# A minibinder on a charged face of a nucleotidyltransferase

How can a small protein grip a surface that mixes acidic side chains, arginines and exposed tryptophans? It has to give up bound water and fit against the aromatic rings while negotiating both kinds of charge. The target here is a nucleotidyltransferase family protein from Rhodobacterales, and the binder has 72 residues.

Target sequence: MERLHPSDRPVLQAEALIAVLAAHEVRWVLCGSQVLALHGAKLVPNDLDVVPELSPENLARVAECLRSLNAVRAYLDGWGGATLAECEDWRVGAATAEALDWLYVTPLGMLDIVVEFAAPYAELMQGAIELEAAGVPYRACDPRKVLRALERRDRSKDAARRAEYARLRRELGVA

Starting binder: GEKLKKVIPLIDSDNEELKEYFVKQINAAVKRLIADGSGKDAIIKALGRKAERFSKKNGVKASVILDPVPVQ

Modelled complex:
């Protein structure tokens, strides 16, 4: 796969990314705004939020998946403690949770490897549902857990989305 | 090598749930970094990156500092 630039923001091809994760047998759960979009939220996710199981075996599979995608650490405009040059020079090395915990640029879109979205993998798998993307099974965490996490965030885009979060909360029965 | 003194997560937010969540994430990260055999400077740098990433994802100011010895 083509190696992109740390500042690139390619369009998300969620089904293609899910297929690559499955091909590497990664154990993960979908979180973030993509889960809300699957449940009818009027938003367009910019990345795929992936919470992996943290076993050494599975983290090694995540690392191989990142290598196959020719993944690049995304430059976060001086945020995240990494310079543009450090993002560009970074290569998949040690397959540890903290080493892999980052936002990546891939030819299939932005892939966010999140060690803990609102909770670790084991907690997010409780109540997760199985879905399919072009015949490839995957798990998505309970949208109620996603709503709770996003509602406590203080970003400007969350302020613009509060009516949509409230509507979805009512439809899902979240008090 | 020398051990870390204390790692103090700091967060500028009125949301108590978010503050508790940040503290839990930092404590979990320290535990994993120690278990991975990371040295002191590597731990400090990794926690700085995690705090900045948390800040951007949540729209808050979050950081990590070492507890200065003079508090004794």
């Amino acid at each position: 796969m083509e190696r992109l630039h740390p500042s690139d923001r390619p369009v998300l091809q969620a089904e293609a990314l899910i297929a690559v994760l499955a091909a590497h047998e990664v154990r993960w759960v979908l979180c973030g705004s993509q889960v809300l979009a699957l449940h009818g939220a009027k938003l367009v996710p910019n990345d795929l939020d992936v919470v992996p199981e943290l076993s050494p075996e599975n983290l090694a599979r995540v690392a191989e998946c990142l290598r196959s995608l020719n993944a690049v650490r995304a430059y976060l405009d001086g945020w995240g403690g990494a310079t543009l040059a450090e993002c560009e020079d970074w290569r998949v090395g040690a397959a540890t949770a903290e080493a892999l915990d980052w936002l990546y640029v891939t030819p299939l879109g932005m892939l966010d490897i999140v060690v803990e979205f609102a909770a670790p993998y084991a907690e997010l798998m409780q109540g997760a549902i199985e879905l399919e993307a072009a015949g490839v099974p995957y798990r998505a965490c309970d949208p109620r857990k996603v709503l709770r996490a996003l509602e406590r965030r203080d970003r400007s885009k969350d302020a613009a989305r509060r009516a949509e979060y409230a509507r979805l909360r009512r439809e899902l029965g979240v008090a | 090598g020398e051990k870390l003194k204390k790692v103090i997560p700091l967060i500028d937010s009125d949301n108590e749930e978010l503050k508790e969540y940040f503290v839990k994430q930092i404590n979990a990260a320290v535990k994993r970094l120690i278990a991975d055999g990371s040295g002191k400077d590597a731990i400090i740098k990794a926690l700085g990156r995690k705090a900045e990433r948390f800040s951007k994802k949540n729209g808050v100011k979050a950081s990590v500092i070492l507890d200065p010895v003079p508090v004794q």

All structures and binding effects here come from computation, not experiment. Each mutant carries substitutions in the binder and is compared with the reference, the best design so far.

## The two helices and the acidic patch

Binder Arg53, in helix 2, forms salt bridges with the target's Asp101 and Asp112, hydrogen-bonds to the Ile113 backbone and lies against Trp102. What is the predicted effect of p.Arg53Leu on binding?

Strongly negative. No reliable complex emerges, probably because leucine offers neither the charge nor the hydrogen-bond donors this acidic pocket accepts.

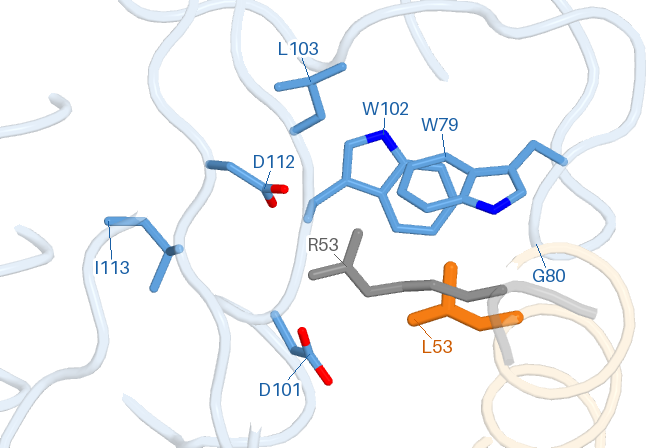
Binder p.Arg53Leu, with the old side chain gray, the new one orange and target residues, including Asp101, Trp102 and Asp112, blue. The close-ups each come from a single predicted structure, whose polar contacts are dashed; the text counts only contacts that most of the models share.

Binder Leu18 rests on target Arg152, Ala29 and Arg32 meet target Glu98, and Arg49 lies on target Gly81 near Arg73. What is the modelled consequence of combining p.Leu18Tyr, p.Ala29Glu, p.Arg32Glu and p.Arg49His?

A steep decline, with no dependable placement. The new glutamates plausibly repel Glu98, though no substitution is isolated.

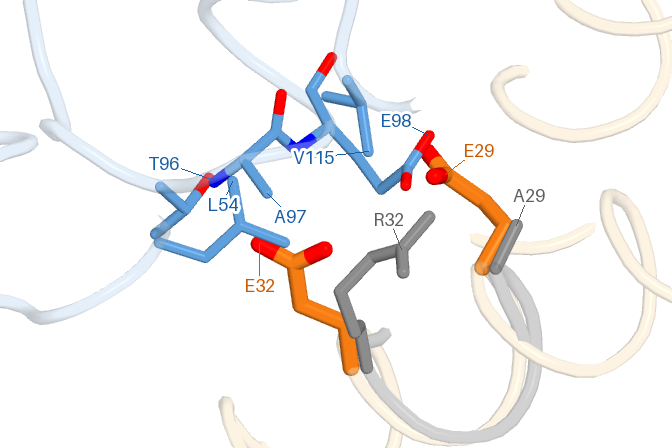
The p.Arg32Glu and p.Ala29Glu substitutions, overlaid on the reference pose near target Leu54 and Glu98.

Binder Tyr21 hydrogen-bonds to the target backbone from Glu116 to Ala118 and, like Leu18, touches Arg152; Arg53 pairs with the target's aspartates. Is a mutant with p.Leu18Ile, p.Tyr21His and p.Arg53Phe predicted to retain, exceed or fall short of the reference's binding?

It falls far short, and its position is uncertain. Losing Arg53 could suffice, as it does with leucine.

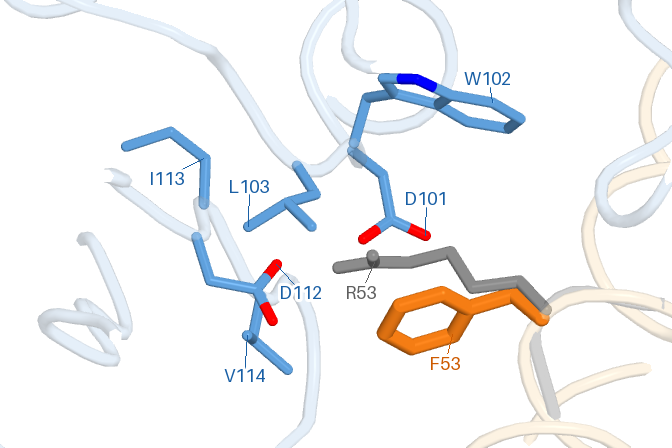
The p.Arg53Phe substitution, overlaid on the reference pose near target Asp101, Trp102 and Asp112.

Binder Leu33 sits against target Glu98. Which is expected to bind more tightly, the p.Leu33Ile mutant or the reference?

The reference. Ile33 still touches Glu98, but binder Lys50 loses its salt bridge to that residue. Branching nearer the backbone may disturb the local fit.

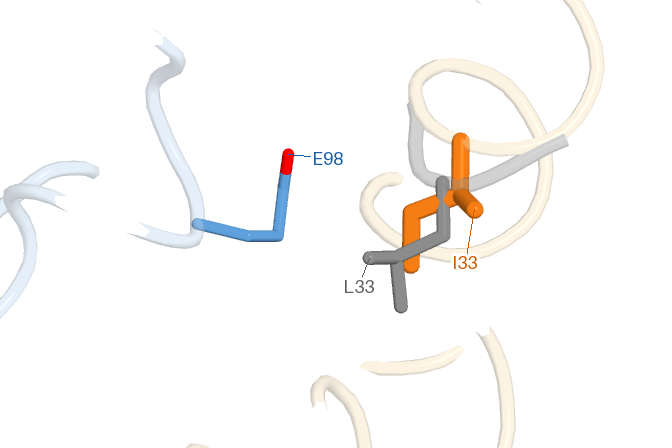
The p.Leu33Ile substitution beside target Glu98.

Binder Glu17 pairs with target Arg152, Ala29 and Arg32 meet target Glu98, and Arg49 neighbors target Arg73. What is the computed effect of p.Glu17His, p.Ala29Pro, p.Arg32Lys and p.Arg49His together?

Strongly negative, without a trustworthy binding mode. Proline inside helix 1 is a suspect because it breaks backbone hydrogen bonding, but the others may contribute.

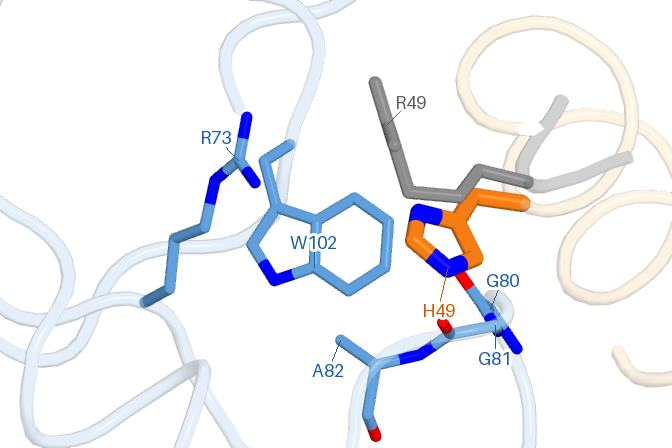
The p.Arg49His substitution, overlaid on the reference pose near target Arg73, Gly81 and Trp102.

Binder Glu17 and Arg32 form salt bridges with target Arg152 and Glu98 respectively, and Leu33 also touches Glu98. What is the predicted consequence of p.Glu17Gln, p.Arg32Gln and p.Leu33Val?

A large decline, with no convincing complex. Neutralizing charges at separate points along helix 1 while shortening Leu33 probably leaves it poorly anchored.

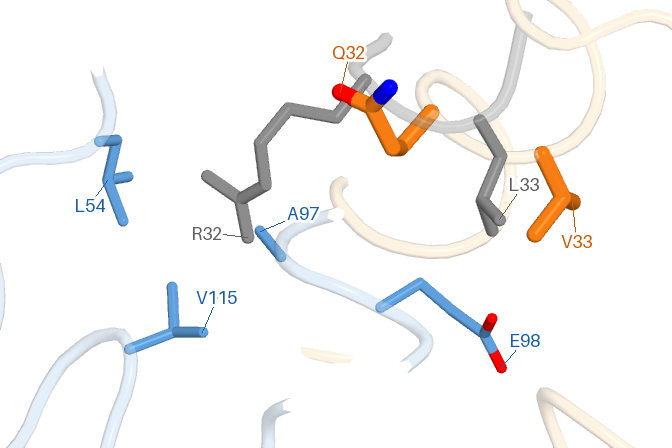
The p.Arg32Gln and p.Leu33Val substitutions near target Leu54, Ala97 and Glu98.

## Around the target's tryptophans and arginines

Binder Arg49 lies on target Gly81, close to Arg73. Does modelled binding with p.Arg49Asn retain, exceed or fall short of the reference level?

It exceeds it, and this mutant becomes the reference. Asn49 settles against target Trp102, binder Arg32 reaches target Leu54, and binder Glu52 hydrogen-bonds to the target's Ala82 backbone. Relief of repulsion from Arg73 likely helps.

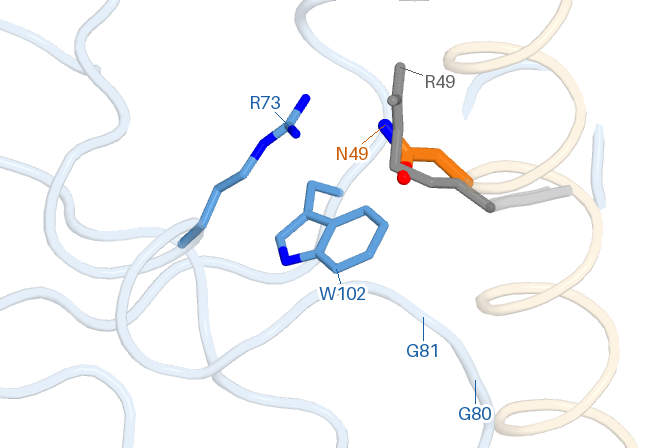
The p.Arg49Asn substitution among target Arg73, Gly80, Gly81 and Trp102.

Binder Leu18 rests on target Arg152. Which is predicted to bind more tightly, the p.Leu18Ile mutant or the reference?

The reference does. Ile18 only grazes target Arg152, Arg153 and Asp154, suggesting that its shape fits less well with these particular binder neighbors.

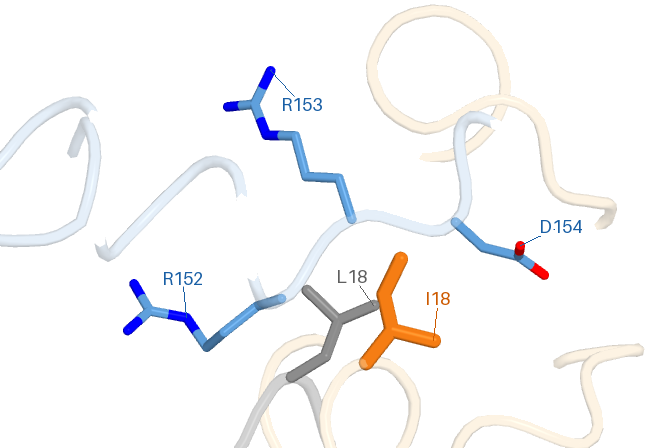
The p.Leu18Ile substitution beside target Arg152, Arg153 and Asp154.

Binder Lys45 pairs with target Glu86, Glu52 contacts target Leu76, Trp79 and Ala82, and Asn58 meets target Arg153 and Asp154. What is the expected effect of p.Lys45Asp, p.Glu52Lys and p.Asn58His?

Strongly negative; the binder cannot be placed reliably. Asp45 may repel Glu86, but the blame cannot be divided.

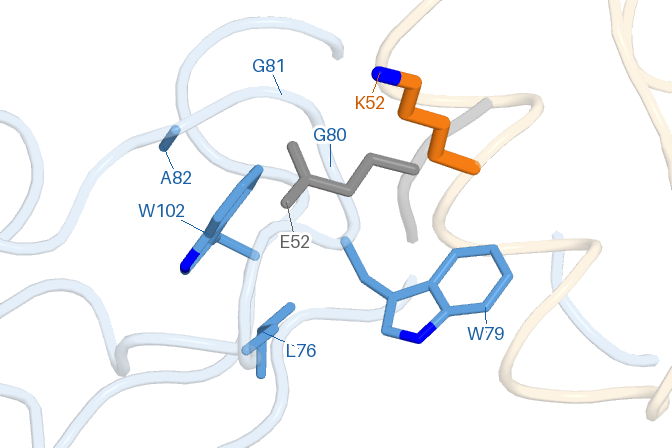
The p.Glu52Lys substitution near target Leu76, Trp79 and Ala82.

Binder Asn15, in a loop, brushes target Arg152, while Lys45 pairs with target Glu86 and Arg53 with Asp101 and Asp112. What is the computed consequence of p.Asn15Asp, p.Lys45Asn and p.Arg53Tyr?

A sharp decline, with no credible docking. Tyrosine can donate a hydrogen bond but lacks positive charge, consistent with a need for arginine here, although the accompanying substitutions cloud the comparison.

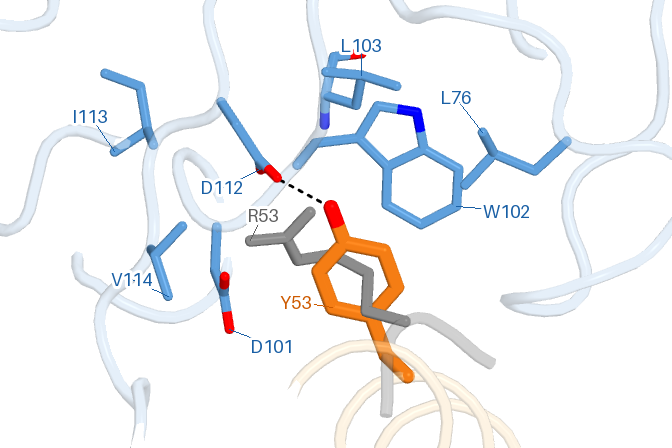
The p.Arg53Tyr substitution near target Asp101, Trp102 and Asp112.

Binder Ala46 scarcely reaches target Glu98. Is p.Ala46Phe predicted to retain, exceed or fall short of the reference's binding?

It falls short. Phe46 presses against target Glu98 and Ala99, but binder Arg32 loses contact with target Leu54. The bulky ring may crowd this acidic edge.

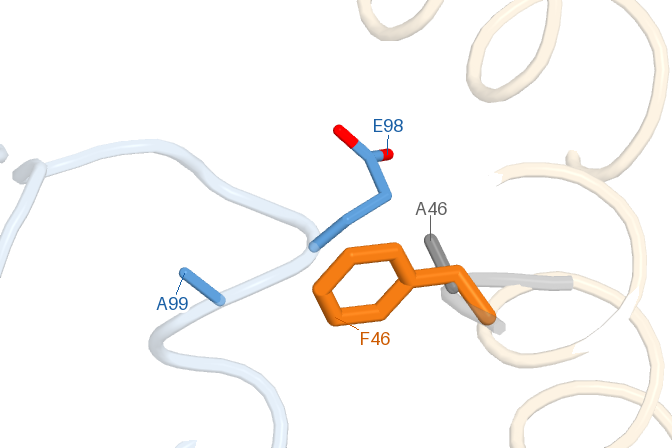
The p.Ala46Phe substitution beside target Glu98 and Ala99.

Binder Glu17 pairs with target Arg152, Tyr21 hydrogen-bonds to the target's Ala118 backbone, Ala29 touches target Glu98, and Glu52 lies along the target's Trp79 loop. Which should bind more tightly, the reference or a mutant with p.Glu17Gly, p.Tyr21His, p.Ala29Glu and p.Glu52Gln?

The reference, by a wide predicted margin. Gln52 adds a hydrogen bond to the target's Gly80 backbone, but Gly17 and Glu29 make only glancing contact and His21 none that persists. A loosened helix 1 probably outweighs any local gain.

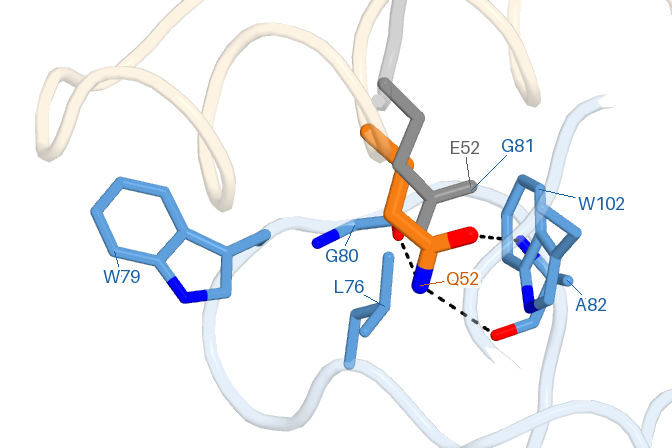
The p.Glu52Gln substitution among target Trp79, Gly80 and Ala82.

Binder Leu18 touches target Arg152, Tyr21 touches target Ala118, and Glu52 contacts target Leu76, Trp79 and Ala82. What is the modelled effect of p.Leu18Ile, p.Tyr21Asp and p.Glu52Ala?

Strongly positive, and all are carried forward. Asp21 takes over from Glu17 in pairing with target Arg152, against which Ile18 now packs. Ala52 sits on target Gly80, and binder Asn49 hydrogen-bonds to the Ala82 backbone, though binder Lys57 loses its links to target Asp49 and Arg155. The new charge pair and a snugger loop fit are plausible causes, but neither is isolated. Ile18, unfavorable alone, evidently depends on context.

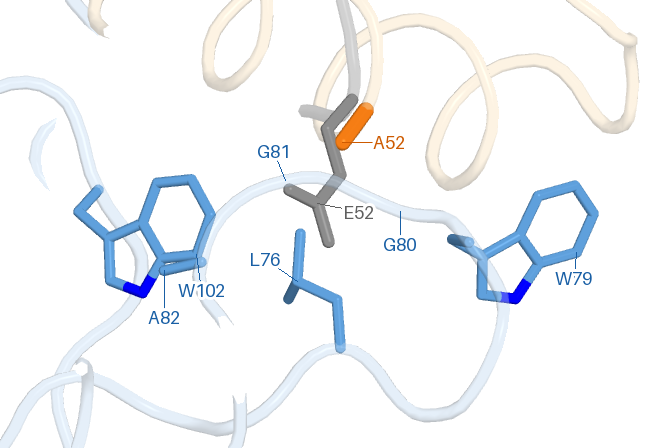
The p.Glu52Ala substitution near target Trp79, Gly80 and Ala82.

## Along helix 2 and the interface rim

Binder Asp36 touches target Thr96, Lys56 lies on target Leu76 and Trp79, and Asp67 and Pro68 have no lasting target contact. What is the predicted consequence of p.Asp36Asn, p.Lys56Arg, p.Asp67Glu and p.Pro68Phe?

An improvement, giving a new reference. Arg56 keeps the same partners but approaches target Arg155, Asn36 only skims Thr96, Glu67 and Phe68 stay clear, and binder Arg53 packs less against target Asp101. Arginine can stack well on tryptophan, but these contacts do not explain the gain.

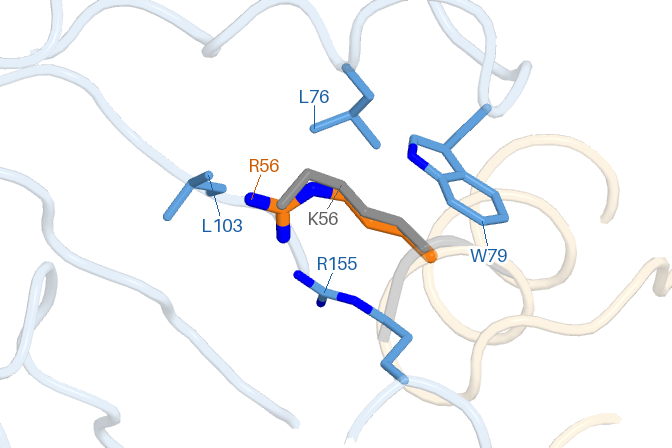
The p.Lys56Arg substitution near target Leu76, Trp79 and Arg155.

In this reference, binder Lys57 pairs with target Asp49 and Asp112, near Arg153. Does computed binding with p.Lys57Arg retain, exceed or fall short of the reference level?

It retains it, and the reference stays. Arg57 keeps Asp112, loses Asp49, touches target Val114 and makes backbone hydrogen bonds to Arg153 and Arg155, while binder Arg32 leaves target Leu54. Gains and losses appear to cancel.

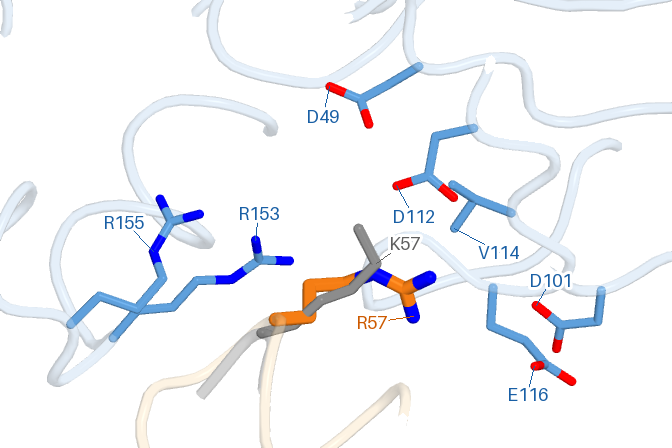
The p.Lys57Arg substitution near target Asp49, Asp112, Val114 and Arg153.

Binder Asp21 pairs with target Arg152, Ala28 brushes target Glu116, Asn49 contacts target Ala82 and Trp102, and Ala52 touches target Gly80. Which is predicted to bind more tightly, the reference or a mutant with p.Asp21Glu, p.Ala28Lys, p.Asn49Asp and p.Ala52Gly?

Neither; they look equivalent, so nothing is kept. Glu21, Lys28 and Asp49 gain salt bridges to target Arg153, Glu116 and Arg73 respectively. However, binder Arg32 and Lys50 lose theirs to Glu116, and Gly52 hardly meets the loop, perhaps offsetting the gains.

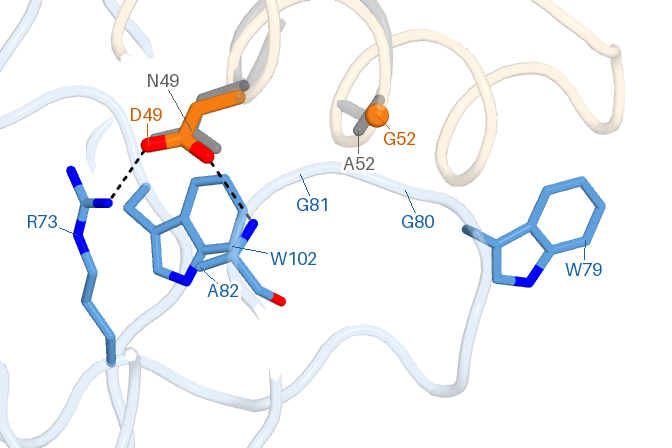
The p.Asn49Asp and p.Ala52Gly substitutions near target Arg73, Gly80, Ala82 and Trp102.

Binder Lys50 pairs with target Asp101 and Glu116. What is the expected effect of p.Lys50Arg?

Neutral, leaving the reference unchanged. Arg50 keeps Asp101 and trades Glu116 for Glu98, while binder Arg32 also lets go of Glu116. This acidic cluster seems to accept either cation.

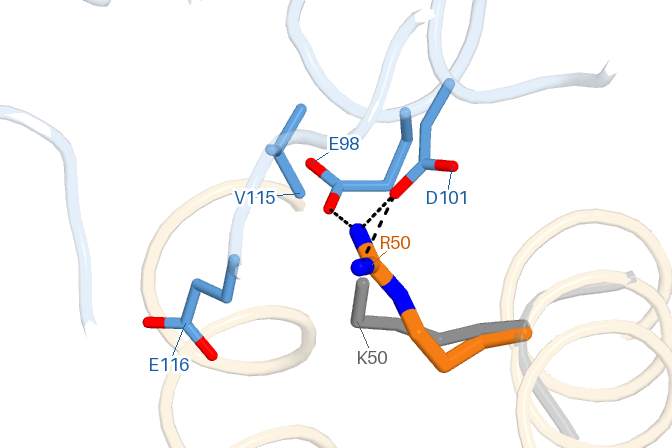
The p.Lys50Arg substitution among target Glu98, Asp101 and Glu116.

Binder Glu2 has no stable target contact, Ala46 touches target Glu98, Arg56 lies on target Leu76 and Trp79, and Lys57 pairs with target Asp49 and Asp112. What is the modelled consequence of p.Glu2Leu, p.Ala46Lys, p.Arg56Glu and p.Lys57Arg?

A large decline. Leu2 stays clear, Lys46 only grazes Glu98, Glu56 leaves Trp79, and Arg57 pairs only with Asp112. Binder Glu17 and Lys45 lose salt bridges to target Arg148 and Glu86. Since Arg57 alone is neutral, crowding at 46 or charge reversal at 56 is the likelier cause.

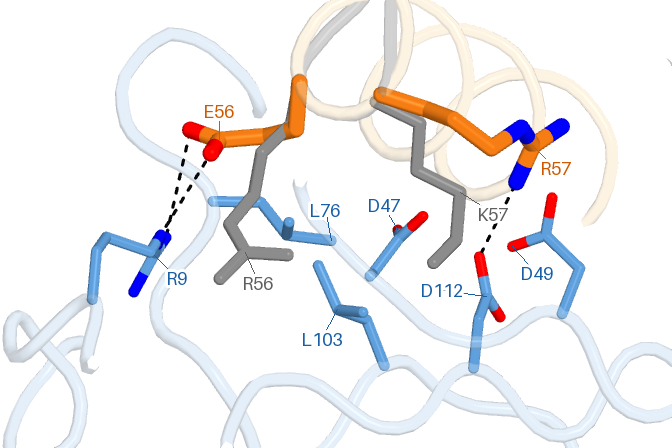
The p.Lys57Arg and p.Arg56Glu substitutions, with the reference binder overlaid on the mutant's pose, near target Asp49, Leu76 and Asp112.

## The whole interface

The best design carries p.Leu18Ile, p.Tyr21Asp, p.Asp36Asn, p.Arg49Asn, p.Glu52Ala, p.Lys56Arg, p.Asp67Glu and p.Pro68Phe. It is predicted to bind far better than the starting design, with a confidently modelled interface.

Final binder: GEKLKKVIPLIDSDNEEIKEDFVKQINAAVKRLIANGSGKDAIIKALGNKAARFSRKNGVKASVILEFVPVQ

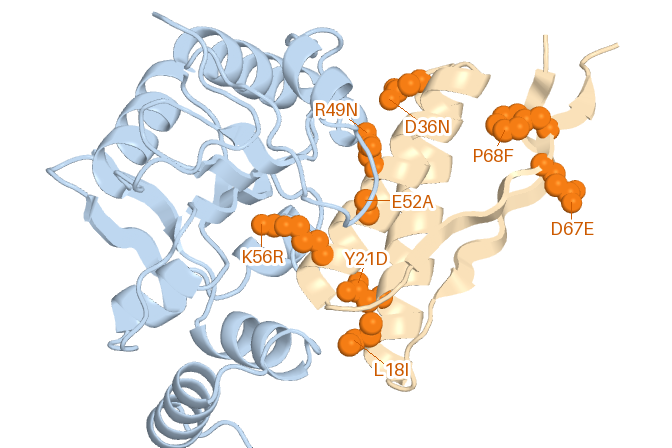
The final complex, with the target pale blue, the binder pale orange and side chains that differ from the start as orange spheres.

The predictions favor a binder that matches this target's charges patch by patch. Arg53 has the clearest support, facing target Asp101 and Asp112, with lysine or arginine at binder positions 50 and 57. Binder Arg32 and Lys45 meet target Glu98 and Glu86, while acidic residues at binder positions 17 and 21 meet target Arg148 and Arg152.

Around the target's tryptophans, the favored arrangement is a short polar side chain at binder position 49, alanine at 52 and a long cation at 56, though the latter two were only changed alongside other residues. Near target Glu98, the models prefer binder Leu33 and a small residue at 46.

They argue against removing the charge at 53, placing arginine at 49 beside target Arg73, or adding bulk at 46. Combined mutants also caution against acids facing the target's glutamates and proline within helix 1. Extra contacts alone do not guarantee better predicted binding, since they often come at a neighbor's expense.